Researcher: A lysine sits on a loop in this site, at the position where the target, the bacterial glycine cleavage system H protein, normally carries its lipoyl group.

Target sequence: MTDNTLPQDRSYTSEHIWLLEDDDGFIVGISDFAQAQLQEVVYVDMPAVGDMLEAGKEFGSVESMKSVNALFSPVSGKVAATNASLEDQPGLVNSDCYGQGWIVRLRKTDAPQTAPLLSAEEYQKFLGSLA

Starting antibody Fv: VH: EVQLVQSGAEVKKPGSSVKVSCKASGGTFSRGIVSWVRQAPGQGLEWMGGILPKDGATNYAQKFQGRVTITADESTSTAYMELSSLRSEDTAVYYCARRGDRPRRYFIWGQGTLVTVSS VL: NFMLTQPHSVSESPGKTVTISCTRSSGSIFISSVYWYQQRPGSAPTTVIYRNSSRASGVPDRFSGSIDSSSNSASLTISGLKTEDEADYYCQSFDNSVFEWVFGGGTKLTVL

How do the two meet?

Modeller: All structures and binding outcomes here are computed estimates, not measurements. H: and L: mark the antibody's heavy and light chains, each numbered sequentially, and unprefixed residues are the target's. That lysine, K66, lies against L:F94 and L:F99. Nearby, H:I33 and H:L52 cover V42 and M65, while antibody arginines pair with D45, E63, E87 and D88.

Researcher: Suppose we introduce H:L52M/H:R102K. What happens to binding?

Modeller: Predicted binding drops sharply. H:L52 originally rests on V42 and M65, and H:R102 forms a salt bridge with E87. The variant cannot be placed reliably, so its contacts are unknown, and neither change can be blamed alone.

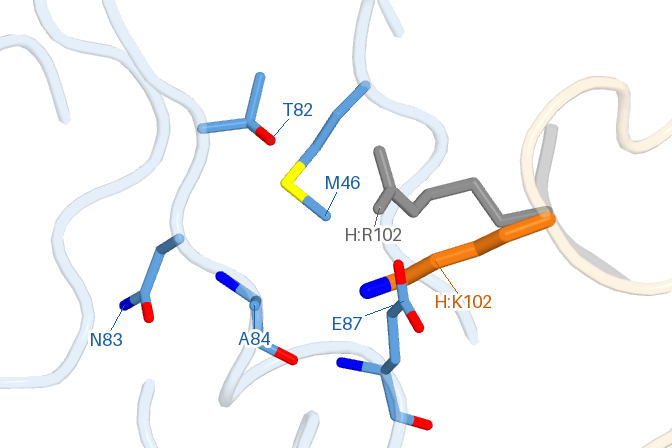
H:R102K is overlaid on the earlier pose near M46 and E87, with the old side chain gray, the new one orange and target residues blue. Throughout, dashed lines are the polar contacts of just the one model drawn; the text follows the consensus of the predictions, so the two can differ.

Researcher: Does H:I51F reduce binding?

Modeller: Yes, the predicted loss is large. H:I51 only grazes M65, and the variant has no dependable pose. A bulky ring might disturb the neighbouring binding loop, but the contacts don't establish that.

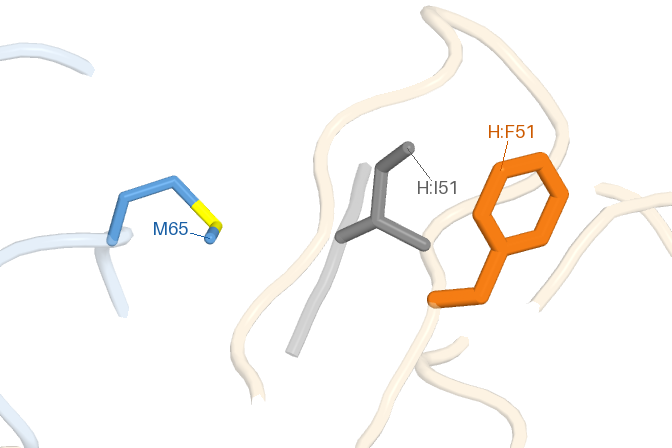
H:I51F is shown with M65.

Researcher: Is L:I31M a gain-of-affinity change?

Modeller: No, predicted affinity is about the same. The backbone hydrogen bond to A70 goes, as does the bond from L:S32 to V68, and methionine merely brushes V68, N69 and A70. New packing of H:R102 against M46 may compensate. The start remains the running best.

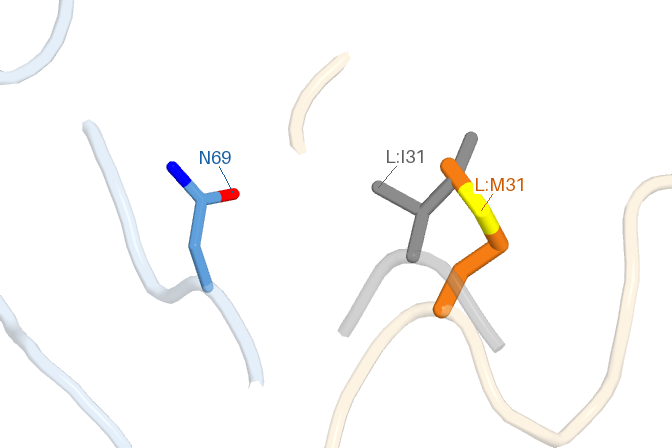
L:I31M is shown with N69.

Researcher: Good or bad for binding: H:R31E/H:L52Y?

Modeller: Very bad, by prediction, with no trustworthy pose. Glutamate reverses the charge that pairs with D88, and tyrosine adds bulk where leucine meets V42 and M65. Repulsion, crowding or both could be responsible.

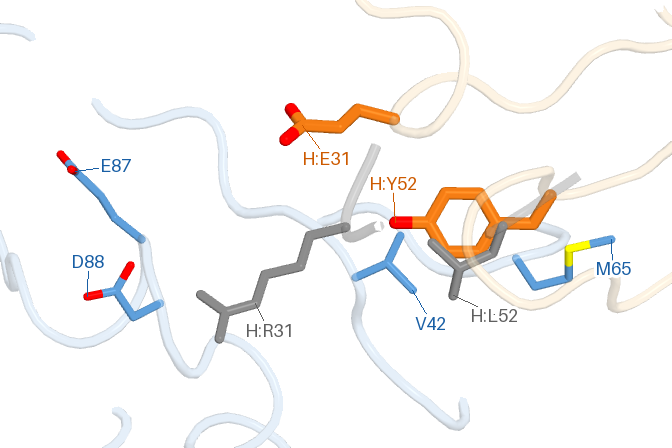
H:R31E/H:L52Y is shown with V42, M65, E87 and D88.

Researcher: What happens to binding with L:W101N?

Modeller: It is predicted to fall steeply. Tryptophan lies against V68, and with asparagine the complex becomes uncertain. A small polar amide probably cannot replace that broad nonpolar surface.

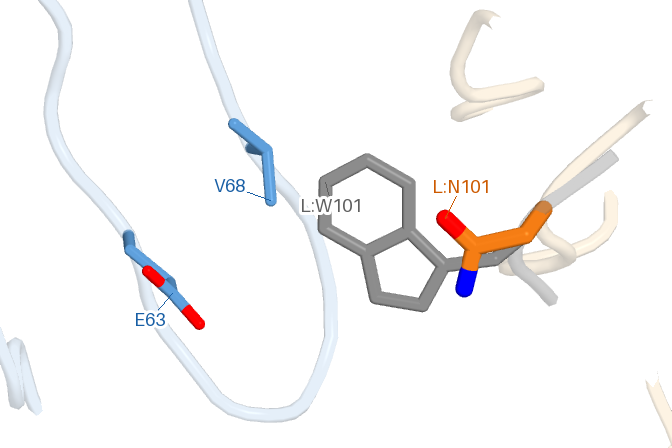
L:W101N is shown with E63 and V68.

Researcher: Does L:F99W weaken binding?

Modeller: Yes, modelled binding is weaker. Phenylalanine touches K66, whereas tryptophan spreads across M65, K66 and S67 and hydrogen-bonds to the S64 and K66 backbones. However, L:F94 loses K66 and S67, and L:I31 loses its bond to A70. The larger ring seems to gain contacts at its neighbours' expense.

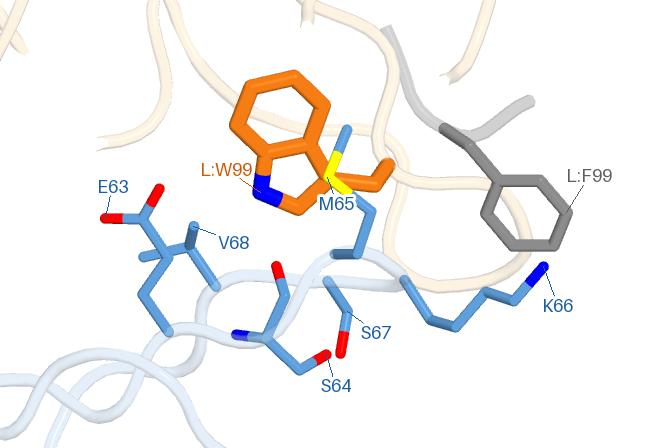
L:F99W is shown with the target stretch from E63 to V68.

Researcher: Does L:R51Q bring a gain in affinity?

Modeller: No, expected affinity is far lower. Arginine forms a salt bridge with D45, bonds to the F59 backbone and lies along E58 and G60. Glutamine yields no convincing pose, plausibly because this acidic patch needs arginine's charge and reach.

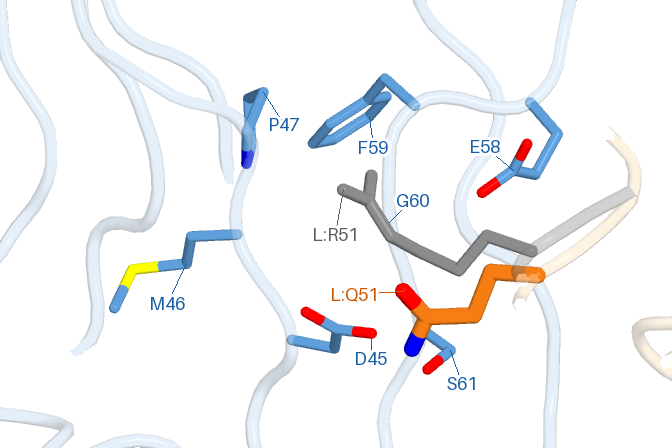
L:R51Q is overlaid on the earlier pose near D45, E58, F59 and G60.

Researcher: Is L:I31Q good or bad for binding?

Modeller: Good: predicted binding improves, and this becomes the running best. Glutamine keeps the backbone bond to A70 and adds a hydrogen bond to the V68 backbone, which isoleucine's side chain cannot make. An amide appears to suit this strand. Elsewhere, H:R102 bonds to the P47 backbone and L:N96 settles against S67.

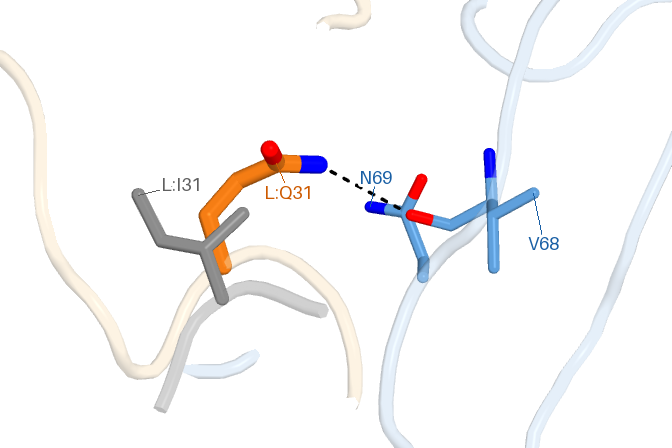
L:I31Q is shown with V68 and N69.

Researcher: If H:N59Y is added to that, what happens?

Modeller: Computed binding decreases greatly, leaving no reliable pose. Asparagine hydrogen-bonds to the M65 backbone, and tyrosine is probably too long to reproduce that geometry.

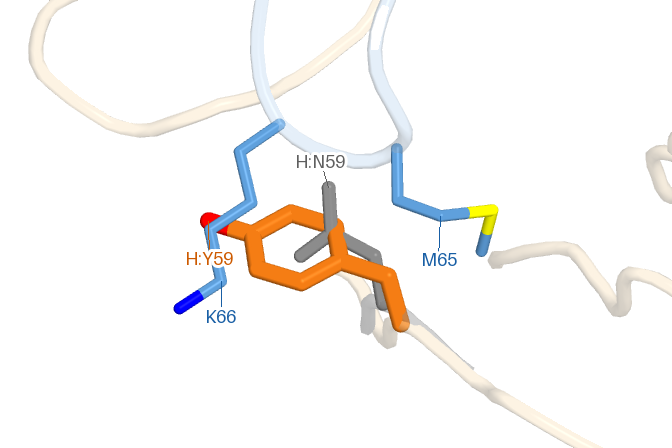
H:N59Y is shown with M65 and K66.

Researcher: Does H:G50H reduce binding?

Modeller: No, predicted binding holds about level. Glycine scarcely reaches M65, while histidine presses against it and bonds to its backbone. Meanwhile H:I33 loses its packing and backbone bond with Y43, so the effects may cancel. The change is not kept.

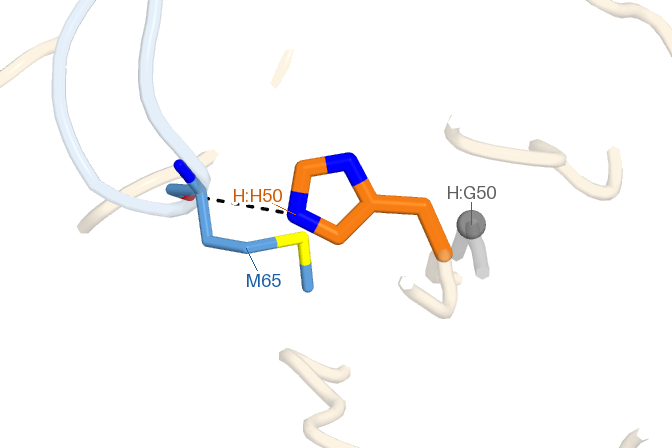
H:G50H is shown with M65.

Researcher: Is H:R31Y/H:I33F a gain-of-affinity pair?

Modeller: No, modelled affinity falls a long way, and the binding arrangement is unresolved. Tyrosine cannot keep the salt bridge to D88, and phenylalanine may crowd the spot where isoleucine fits among V42, Y43 and M65. This variant cannot separate those effects.

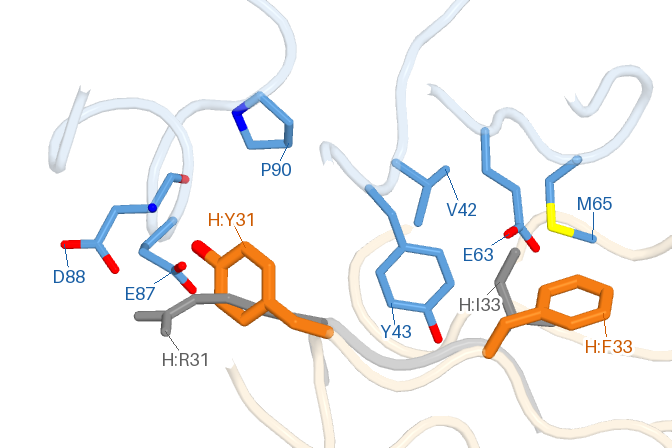
H:R31Y/H:I33F is overlaid on the earlier pose near V42, Y43, M65 and D88.

Researcher: Good or bad for binding: L:F94W?

Modeller: Bad, by a wide predicted margin. Either ring covers K66, S67 and V68, but with tryptophan, L:Q31 loses its bond to A70, L:N96 its packing on S67, and H:R102 its bond to P47. The extra bulk may shift the surrounding interface.

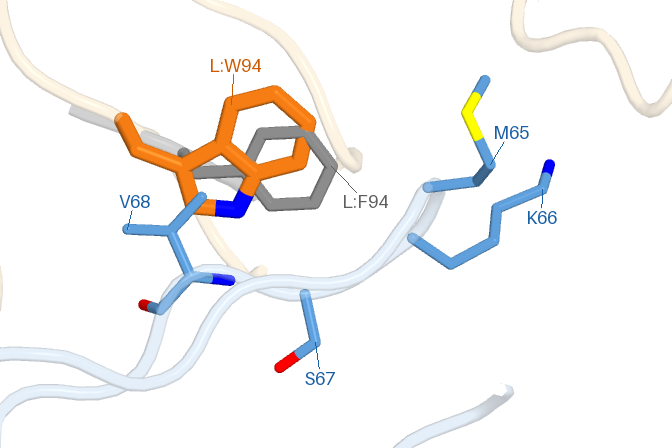
L:F94W is shown with M65, K66, S67 and V68.

Researcher: Suppose L:F30R goes in. How does binding respond?

Modeller: Predicted binding increases. Arginine preserves phenylalanine's contact with F72 and adds a salt bridge to E15, while L:Q31 gains a hydrogen bond to N69. A long stem with a charged tip seems suited to a ring with an acid nearby. It joins L:I31Q in the running best.

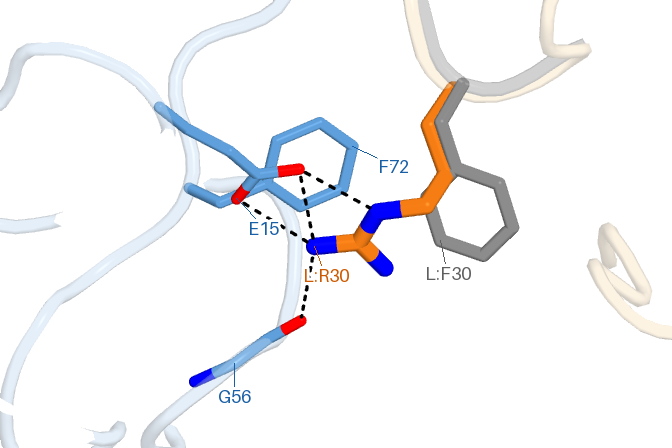
L:F30R is shown with E15, G56 and F72.

Researcher: Does H:I33V/L:R30F reduce binding?

Modeller: Yes, severely in the prediction, and no credible pose emerges. Restoring phenylalanine removes the charge that pairs with E15, and valine shortens the side chain resting on V42 and M65. Earlier designs dock with L:F30, which casts suspicion on valine, though no variant isolates it.

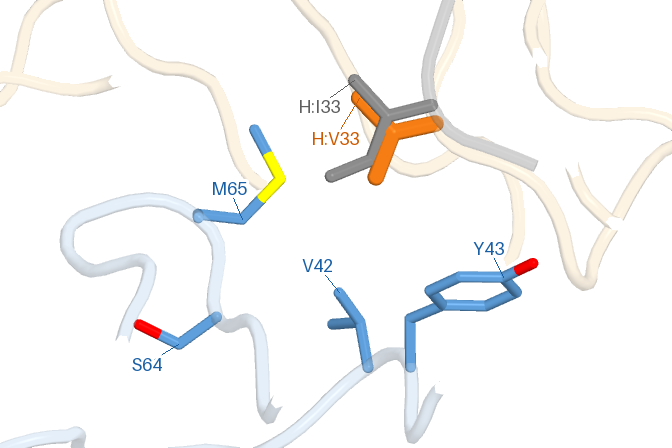
H:I33V is shown with V42, Y43, S64 and M65.

Researcher: Does H:G32R/H:R104I raise affinity?

Modeller: Yes, predicted affinity improves, and both changes enter the running best. Neither original residue touches the target consistently. Now H:R32 lies against Y43, which H:I104 just skims. H:R105 trades its Y43 packing for a bond to the V44 backbone, H:I33 reaches E63, and H:A57 meets M65. The benefit may come from this wider rearrangement, and neither change can take the credit alone.

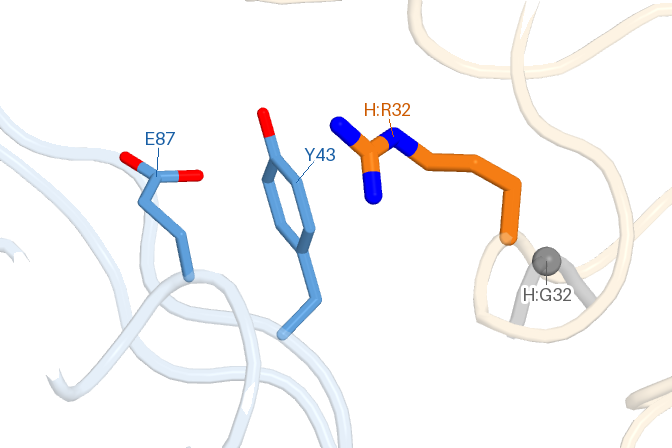
H:G32R is shown with Y43 and E87.

Researcher: Is H:R31W good or bad for binding?

Modeller: Neither, according to the prediction, so arginine stays. Tryptophan exchanges the D88 salt bridge and a bond to the E87 backbone for packing against V42 and P90. Elsewhere, L:I67 meets F72 and L:R51 leaves G60. Nonpolar contact apparently can substitute for charge pairing here.

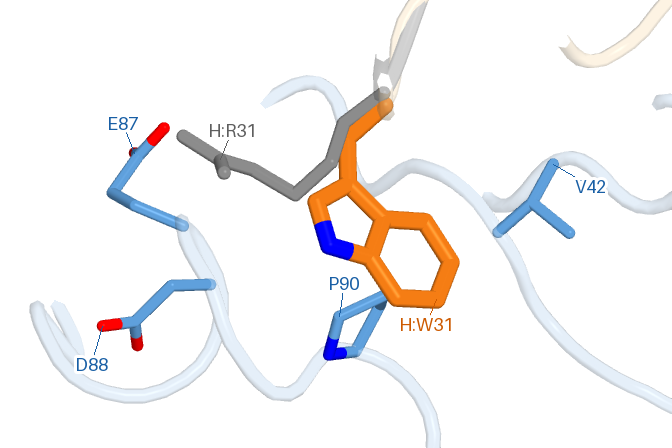
H:R31W is shown with V42, E87, D88 and P90.

Researcher: What happens to binding with L:Q31N?

Modeller: It is expected to decrease. Glutamine holds the backbone bond to A70, whereas asparagine only brushes V68, N69 and A70, and H:A57 loses M65. Both side chains are amides, so length probably matters as well as polarity.

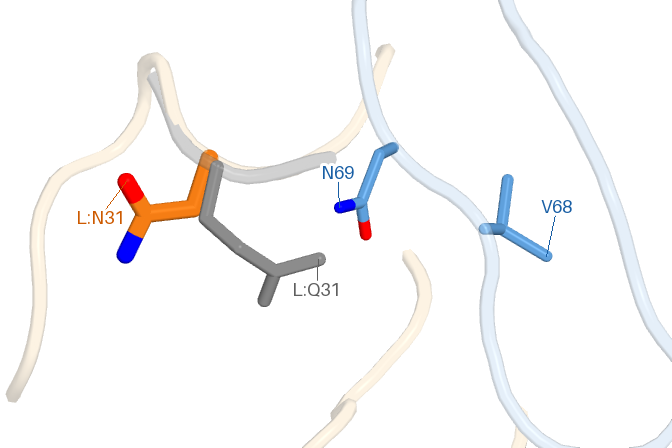
L:Q31N is shown with V68 and N69.

Researcher: Which design ranks best overall?

Modeller: The one carrying H:G32R/H:R104I/L:F30R/L:I31Q. It is predicted to bind far better than the start, and its interface is modelled with confidence.

Its sequence: VH: EVQLVQSGAEVKKPGSSVKVSCKASGGTFSRRIVSWVRQAPGQGLEWMGGILPKDGATNYAQKFQGRVTITADESTSTAYMELSSLRSEDTAVYYCARRGDRPIRYFIWGQGTLVTVSS VL: NFMLTQPHSVSESPGKTVTISCTRSSGSIRQSSVYWYQQRPGSAPTTVIYRNSSRASGVPDRFSGSIDSSSNSASLTISGLKTEDEADYYCQSFDNSVFEWVFGGGTKLTVL

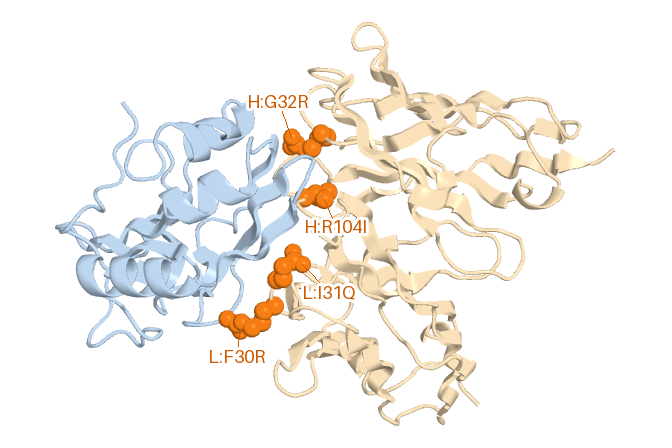
The whole final complex is shown with the target pale blue, the binder pale orange and the side chains that differ from the start as orange spheres.

Researcher: What does this target want from a binder?

Modeller: The predictions favor arginines facing its acids: L:R30 at E15, L:R51 at D45, H:R99 at E63 and H:R105 at E87. Single changes support the light-chain pair, while the other two rest on modelled contacts alone. H:R31 at D88 is more flexible, since tryptophan does about as well. Around Y43, the favored combination is H:R32 with H:I104.

Along the stretch from M65 to A70, the predictions favor aromatic packing from L:F94, L:F99 and L:W101, flanked by amides of suitable length, H:N59 and L:Q31. V42 and M65 appear to suit medium-sized aliphatic residues, H:I33 and H:L52, although those positions change only alongside others.

They disfavor removing the charge of L:R51, replacing L:W101 with a small polar residue, shortening L:Q31, enlarging L:F94 or L:F99 to tryptophan, and putting large rings at H:I51 or H:N59. Extra bulk can add local contacts yet bring no predicted gain when neighbouring residues lose theirs.